# Walking a Nanobody Across an Acidic, Strand-Edged Site

An aspartate in a loop of the target is the most distinctive residue of this site: three neighboring residues of the binder converge on it. The target is phosphomannomutase from Rhodobacterales, possibly one domain of it, and the binder is a nanobody. The effects described here, structures and outcomes alike, come from computation, not measurement, and real binding may differ.

Target sequence: MFTIEHEFDSTVITLVDEGQVPLQEDVVVNGFEECITVEQYDTRLNQIQKITLSIAQMRDLGAAISLPEGVYSRSDALPSGALTSDTQSSDTQS

Starting nanobody sequence: QVQLVESVGGLVQPGDSLRLSCAASGPDFDKLGFAWFRQVPGKEREFVSHIRWDGATQYADSVEGRFTISRDSAKRTVYLQMNTLAPEDTAAYYCAASSFRAFRMRHPGQYESWGQGTLVTVSS

Computed backbone of the complex, before any changes:
């Protein structure tokens, strides 16, 4: 599940994992006028990790995971040609 | 960074109540979340309670129904009301603050600022 909170100069999106165990830590996405930051607590390092993305990178991520080939599926694991499709980061065969 | 100072704890008897306070000085009190942790010698810090910037609260199972966390923006202070105290509640209690806006804020490493701690002793 997620929440969206609007501040004066930013948007805060919090992602809470409700899938299968083991659950991932919450993800906090901060949207600013010029960039987006993604933060998550890393339980192995005991610290918050932070990645800064452009708005274009975030849109590209959203577009990629909206495609079937952008999401790993166990039902797609181990077809004879699967490894060759993994090497085509610049090509769109699907 | 915010600076945190806890109130003096105390020695109480089982069944008693005690209220801890944590004065926060520094910028952006209204943008911070706050928590209480406690520690018994020889053990790791244990999550007690958390209050978000918007007032939403979370509690450890061991204290839910007995403890209440609250915040007062005008006084820049966070409180822990501890009711029905038992010997197992004996610990050093720490106030902590974070700008990180997760809901699950149970790990000490998620917190940026810490008080010095205050001892609460419940006689057995």
């Amino acid at each position: 599940m997620f929440t969206i909170e609007h501040e004066f100069d930013s948007t805060v999106i919090t992602l809470v994992d409700e899938g299968q165990v083991p659950l991932q830590e919450d993800v906090v996405v901060n949207g600013f006028e010029e960039c987006i930051t993604v933060e998550q607590y890393d339980t192995r390092l005991n610290q918050i990790q932070k990645i800064t993305l452009s708005i274009a990178q975030m849109r590209d991520l959203g577009a990629a995971i909206s495609l079937p080939e952008g999401v790993y599926s166990r039902s797609d694991a181990l077809p004879s040609g699967a490894l060759t499709s993994d090497t085509q980061s610049s090509d769109t065969q699907s | 960074q915010v600076q945190l100072v806890e109130s003096v704890g105390g020695l109480v008897q089982p069944g008693d109540s005690l209220r801890l306070s944590c004065a926060a000085s520094g910028p952006d009190f209204d943008k911070l979340g706050f928590a209480w942790f406690r520690q018994v010698p020889g053990k790791e810090r244990e999550f007690v309670s958390h209050i978000r910037w918007d007032g939403a609260t979370q509690y450890a199972d061991s204290v839910e129904g007995r403890f209440t966390i609250s915040r007062d923006s005008a006084k820049r202070t966070v409180y822990l009301q501890m009711n029905t105290l038992a010997p197992e509640d004996t610990a050093a209690y720490y106030c902590a603050a974070s700008s990180f806006r997760a809901f699950r804020m149970r790990h000490p490493g998620q917190y940026e600022s810490w008080g010095q701690g205050t001892l609460v002793t419940v006689s057995s």

Numbering runs sequentially along each chain shown, not by an antibody scheme. The aspartate is target D26. Around it lie strand residues: T3, V12, T14, V16 and V28, then E39, Y41, N46 and I48. Two more acids, E5 and E7, sit to one side.

The starting binder reaches the site mostly through its third loop, CDR3. Binder F100 covers V28, E39, Q40 and I48. Binder R101 forms salt bridges with E5 and E7, while A102, F103 and R104 gather at D26. From CDR2, binder R52 pairs with E5, W53 rests against it, and D54 places a like charge nearby. This design is the first current lead.

## Trial 1: R104D

The change replaces binder R104 in CDR3, which forms a salt bridge with target D26, lies against it, and hydrogen-bonds to the backbone of Q24. The backbone of R104 also bonds to D26.

Relative to the current lead, R104D is predicted to make a much poorer binder of the target. The model cannot place the new side chain reliably, so its contacts are unknown. A likely reason is charge: an aspartate here would bring a negative group toward the negative D26. The lead is unchanged.

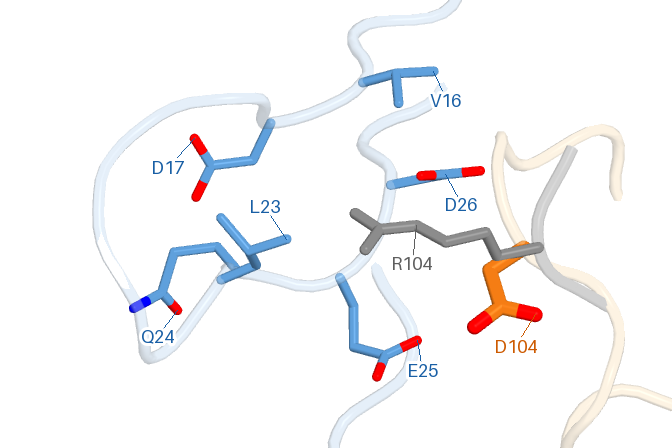
Binder R104D near target D26 and Q24, laid onto the earlier design's pose, with the old side chain gray, the new one orange and the target blue. Here and below, any dashes link polar atoms that lie close in one sampled model; the text follows the consensus of the predictions, so the two can differ.

## Trial 2: F100Y, F103R, R104Y and G109A

Four CDR3 changes arrive together. F100 covers V28, E39, Q40 and I48; F103 sits against T3, T14 and V16; R104 holds D26; and G109 lies lightly beside Y41 and N46.

For this variant, the predicted strength of binding shrinks. Y100 keeps V28, E39 and I48 but not Q40. R103 retains only V16 among its side-chain neighbors, and Y104 keeps just the backbone bond to D26. A109 touches Y41 and N46 more firmly. The lost salt bridge to D26 may contribute, but four changes at once leave the blame unassigned. The lead stays as it was.

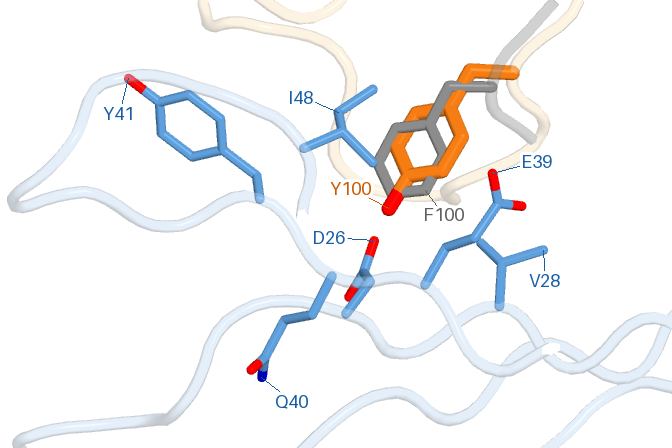
Binder F100Y beside target V28, E39, Q40 and I48.

## Trial 3: W53H

Binder W53, in CDR2, rests its large aromatic side chain against target E5.

Our calculations indicate that W53H favors complex formation with the target. The model now shows H53 hydrogen-bonding to E5. A plausible reason is that a smaller, polar ring suits a charged partner better than a bulky, mostly greasy one. H53 is carried forward in the new current lead.

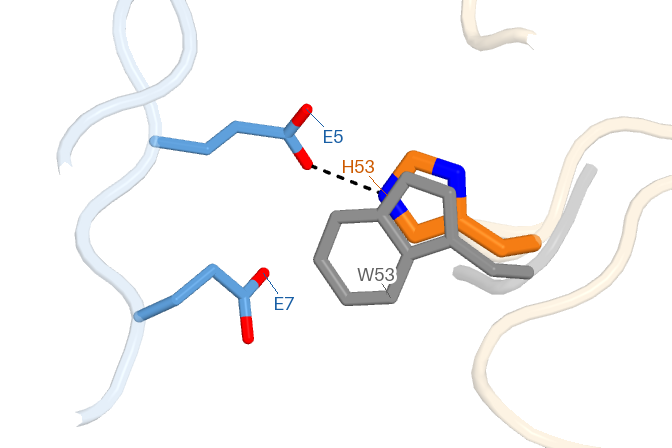
Binder W53H facing target E5 and E7.

## Trial 4: D54K, F103G, R104L and Q110R

This set spans two loops. In CDR2, D54 sits near E5 with the same charge. In CDR3, F103 covers T3, T14 and V16, R104 pairs with D26, and Q110 lies against Y41.

Upon these changes, the complex is predicted to form far less readily. None of the four new residues can be placed with confidence. The set removes both an aromatic side chain and the positive charge facing D26, which may explain much of the loss, though nothing here separates the four. The lead with H53 stands.

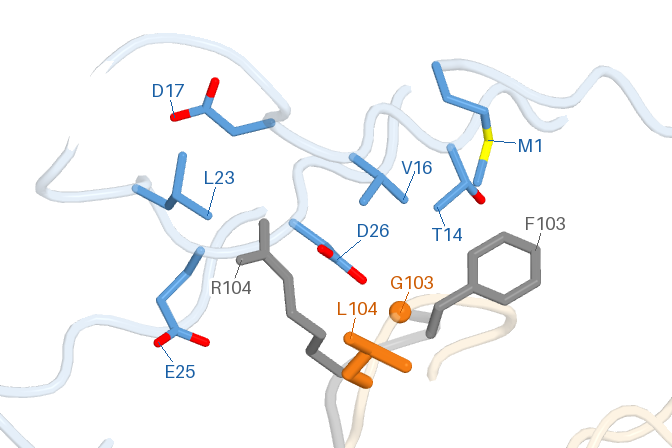
Binder R104L and F103G near target T14, V16 and D26, laid onto the earlier design's pose.

## Trial 5: H53R, R101Q, A102S and F103Y

H53 hydrogen-bonds to E5. R101 forms salt bridges with E5 and E7, lies against V12, and bonds through its backbone to T14. A102 touches D26, and F103 covers T3, T14 and V16.

Carrying these four changes, the modelled complex appears much less stable than the current lead. R53 gains salt bridges with E5 and E7, S102 a hydrogen bond to D26, and Y103 one to T3. Q101, however, keeps only a faint contact with T14. The uncharged glutamine cannot replace arginine's salt bridges, a possible cause that this mixture cannot prove. The lead is unchanged.

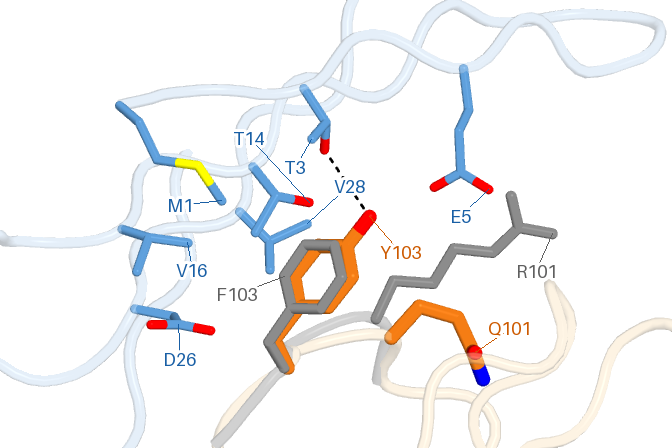
Binder F103Y and R101Q near target T3, E5, T14 and D26.

## Trial 6: R101H

Here R101 changes alone. It is the CDR3 residue that bridges to E5 and E7, touches V12, and bonds through its backbone to T14.

Relative to the current lead, R101H is predicted to be a poorer binder of the target. H101 keeps the backbone bond to T14 but loses both salt bridges and the contact with V12. Histidine is shorter and usually less charged than arginine, which probably accounts for the loss. R101 stays.

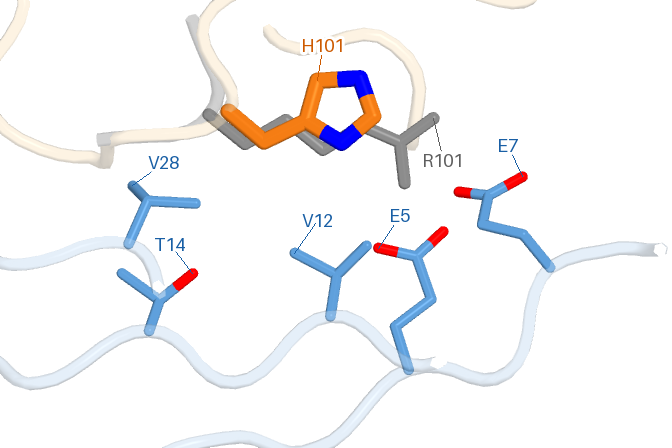
Binder R101H near target E5, E7, V12 and T14.

## Trial 7: A102G

Binder A102, in CDR3, sets its small methyl group against D26.

For the A102G variant, the predicted strength of binding persists, about equal to that of the lead. G102 makes only light contact with T14, D26 and V28. The methyl group presumably contributes little. The change is not carried forward.

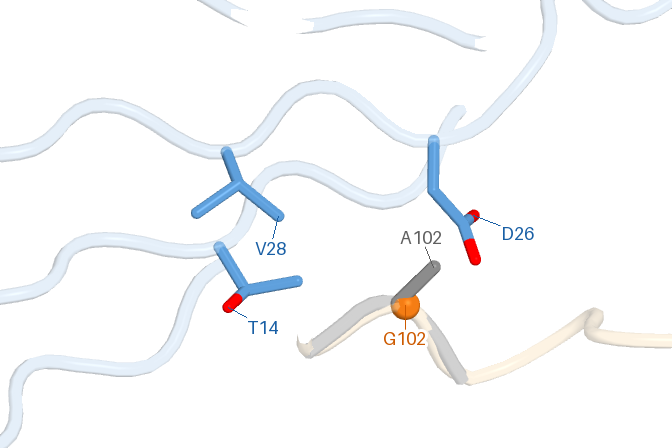
Binder A102G near target T14, D26 and V28.

## Trial 8: F103Y

Binder F103 lies against T3, T14 and V16, and its backbone bonds to D26. This change also appeared in trial 5, among others.

Our calculations indicate that F103Y, by itself, favors complex formation with the target. Y103 keeps every earlier contact and adds a hydrogen bond to T3. The likely gain is a polar group added without giving up the aromatic ring. Y103 joins H53 in the new current lead.

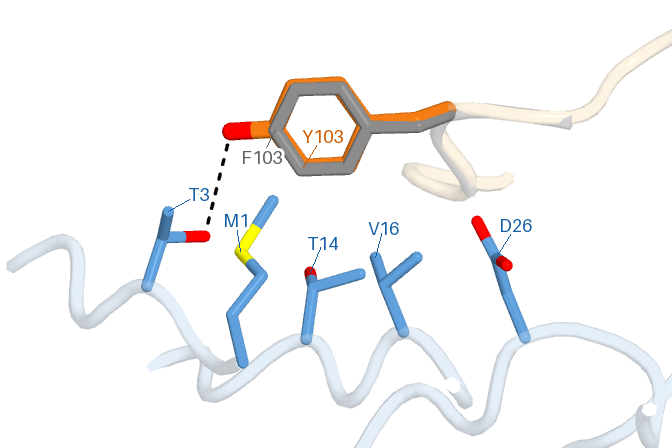
Binder F103Y beside target T3, T14, V16 and D26.

## Trial 9: F100Y, R104H, H107G and P108T

All four changes fall in CDR3. F100 covers V28, E39, Q40 and I48. R104 pairs with D26 and bonds to the backbone of Q24. H107 bonds to E25 and touches Y41 and T43, while P108 has no steady contact with the target.

Upon these changes, the complex is predicted to form more readily. Y100 gives up Q40 but bonds to the backbone of E39. H104 hydrogen-bonds to D26, through side chain and backbone alike. G107 makes only slight contact, T108 bonds to N46, and the backbone of G109 now does too. The added polar contacts may explain the gain, but the share of each change is unknown. All four join H53 and Y103 in the new current lead.

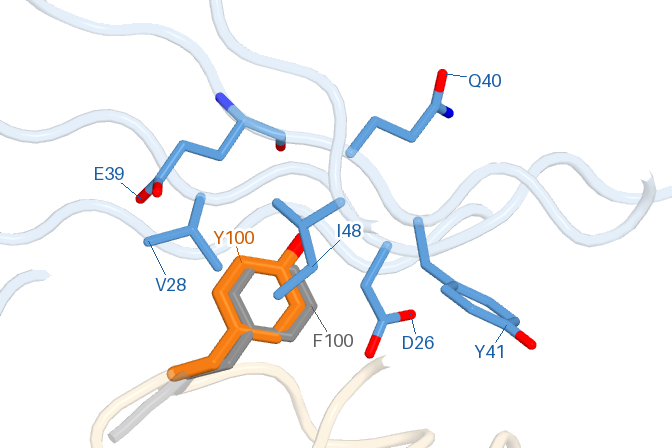
Binder F100Y beside target V28, E39 and I48.

## Trial 10: R101Y, A102F, Y103R and Q110S

R101 bridges to E5 and E7, A102 touches D26, Y103 bonds to T3 and covers T14 and V16, and Q110 lies against Y41.

Carrying this set, the modelled complex appears much less stable than the current lead. Y101 retains a hydrogen bond to E7 and contact with V12. F102 spreads over D26, V27, V28, E39, Q40 and I48, while Y100 loses V28 and its bond to E39. R103 keeps V16 and the backbone bond to D26, and S110 has little contact. The large F102 may be displacing Y100, though the other changes could matter as much. The lead stands.

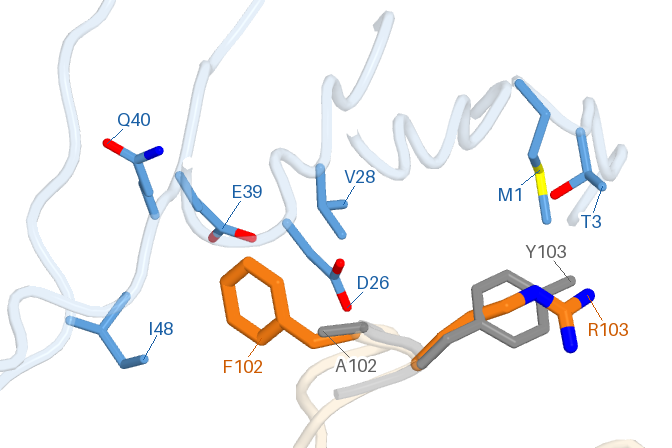
Binder Y103R and A102F near target T3, D26, V28 and E39.

## Trial 11: K31R

Binder K31, in CDR1, sits at the edge of the interface with slight contact to E7.

Relative to the current lead, K31R is predicted to be an equivalent binder of the target. R31 lies lightly near E7 and D9. Both side chains are positively charged, so a small effect is unsurprising. K31 stays.

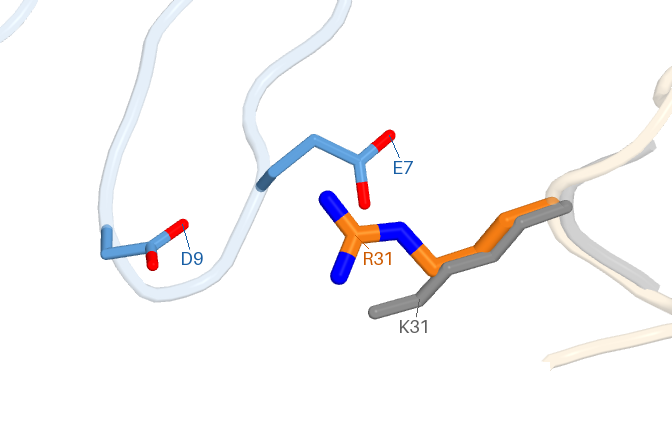
Binder K31R near target E7 and D9.

## Trial 12: G109L

Binder G109, in CDR3, bonds to N46 through its backbone.

For the G109L variant, the predicted strength of binding shrinks sharply. L109 now rests against N46, but its backbone bond is gone, as is T108's bond to N46. New bonds from R52 to T14 and from Y100 to the backbone of Y41 do not make up for this. A bulky, greasy side chain probably fits poorly beside a polar asparagine. G109 stays.

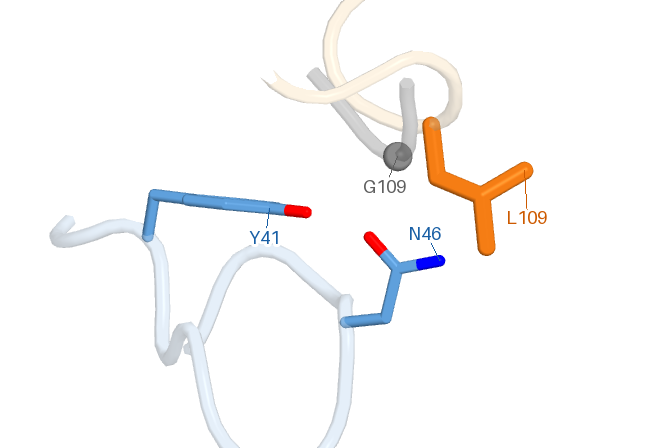
Binder G109L beside target Y41 and N46.

## Trial 13: Y100F, R101V, Y103K and T108S

Y100 covers V28, E39 and I48 and bonds to the backbone of E39. R101 bridges to E5 and E7, Y103 bonds to T3, and T108 bonds to N46.

Our calculations indicate that this set strongly disfavors complex formation with the target. F100 regains Q40 but loses the bond to E39. V101 has only faint contact with T14 and V28, and K103 keeps V16 and the backbone bond to D26. S108 still bonds to N46. Losing arginine's charge opposite E5 and E7 is a likely contributor, not an isolated one. The lead is unchanged.

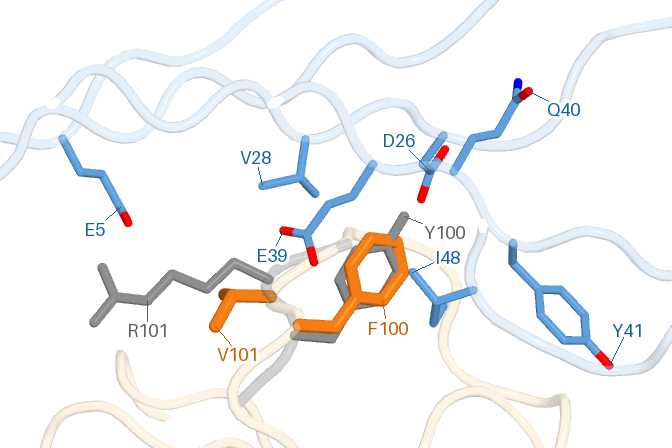
Binder Y100F and R101V near target E5, V28, E39 and I48.

## Trial 14: R101H

The change from trial 6 returns, now in the improved lead. R101 still bridges to E5 and E7, touches V12, and bonds through its backbone to T14.

Upon R101H, the complex is again predicted to form less readily. H101 makes only light contact with E5, E7, T14 and V28. The same inference holds: histidine is a weak substitute for arginine's reach and charge. R101 stays.

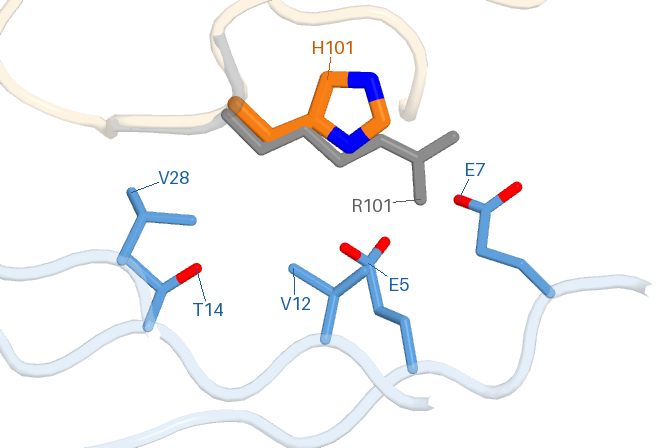
Binder R101H in the later lead, near target E5, E7, V12 and T14.

## Trial 15: G107S

Binder G107, in CDR3, has only slight contact with Y41 and N46.

Carrying G107S, the modelled complex appears less stable than the current lead. S107 gains a hydrogen bond to Y41 and rests against it, yet Y100 exchanges its bond to the backbone of E39 for one to the backbone of Y41. The local gains don't explain the loss; the disturbance at Y100 might. G107 stays.

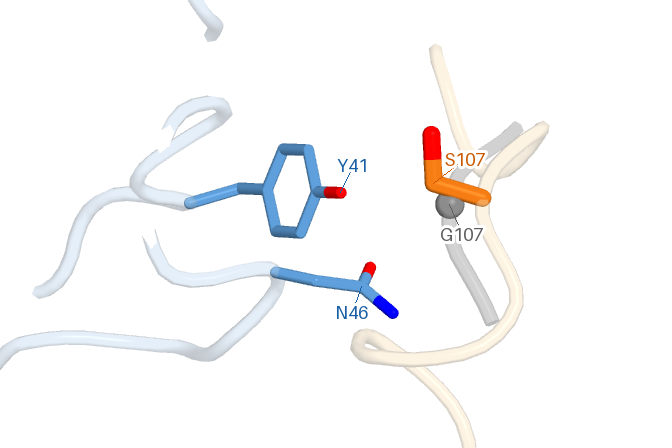
Binder G107S beside target Y41 and N46.

## Trial 16: G107Y

The same glycine, lightly placed by Y41 and N46, now becomes a large aromatic residue.

Relative to the current lead, G107Y is predicted to be a poorer binder of the target. Y107 lies against Y41 and T43, but Y100 again loses its bond to E39. Added bulk may be shifting the loop. G107 stays.

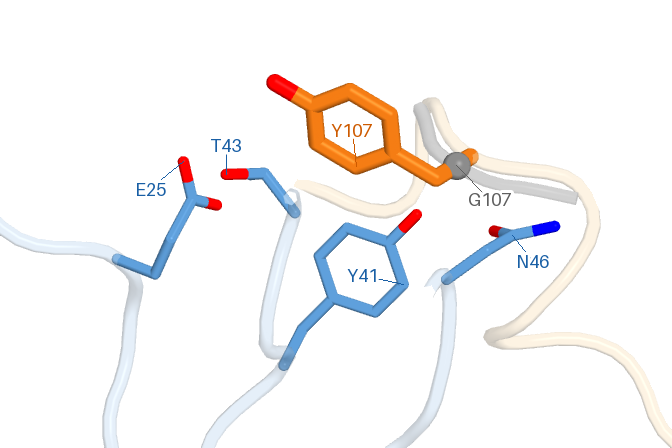
Binder G107Y beside target Y41, T43 and N46.

## Trial 17: G107L

This time the glycine beside Y41 and N46 becomes leucine, which is bulky and nonpolar.

For the G107L variant, the predicted strength of binding shrinks sharply. L107 covers Y41, while T108 and G109 lose their bonds to N46 and Y100 swaps E39 for the backbone of Y41. A greasy side chain offers nothing to replace those polar contacts, which probably explains the loss. The lead is unchanged.

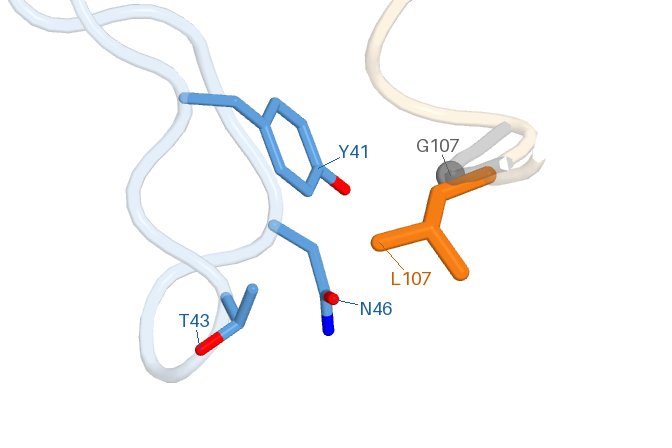
Binder G107L beside target Y41, T43 and N46.

## The final design

The best design overall is the lead from trial 9. It carries W53H, F100Y, F103Y, R104H, H107G and P108T, and is predicted to bind far better than the starting nanobody.

Final nanobody sequence: QVQLVESVGGLVQPGDSLRLSCAASGPDFDKLGFAWFRQVPGKEREFVSHIRHDGATQYADSVEGRFTISRDSAKRTVYLQMNTLAPEDTAAYYCAASSYRAYHMRGTGQYESWGQGTLVTVSS

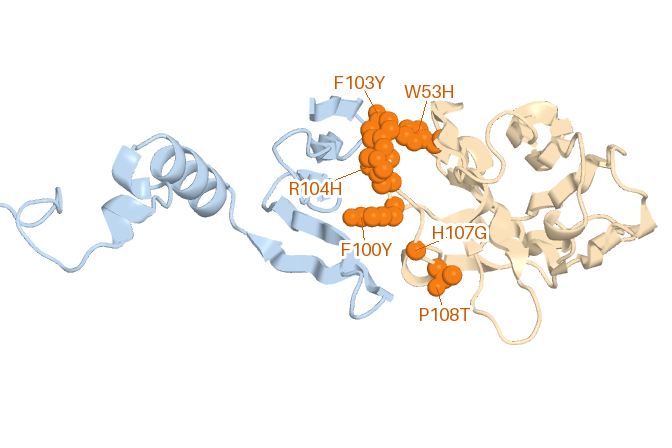
The whole final complex, with the target pale blue, the binder pale orange, and the side chains that differ from the start shown as orange spheres.

## What this target wants from a binder

The predictions favor a long, positive side chain at binder position 101, facing target E5 and E7. Histidine falls short there twice on its own, and glutamine, tyrosine and valine appear only in losing sets. Beside it, at position 53, a histidine that bonds to E5 is favored over tryptophan.

Position 103 favors an aromatic ring with a polar group: tyrosine covers T3, T14 and V16 and also bonds to T3. Arginine, glycine and lysine there all came in losing combinations. At position 104, facing D26, aspartate looks harmful. Arginine and histidine both serve, though histidine's advantage was never tested alone. Position 102 tolerates alanine or glycine.

Position 100 seems to want an aromatic residue over V28, E39 and I48. Tyrosine is in the best design, but it also appeared in a losing set, so its edge over phenylalanine is unproven. Near N46, the predictions favor glycine at 107 and 109, with a small hydroxyl residue at 108. Serine, tyrosine and leucine at 107 all cost predicted binding, as does leucine at 109. The broader lesson is that a new contact helps only if the neighboring ones survive it.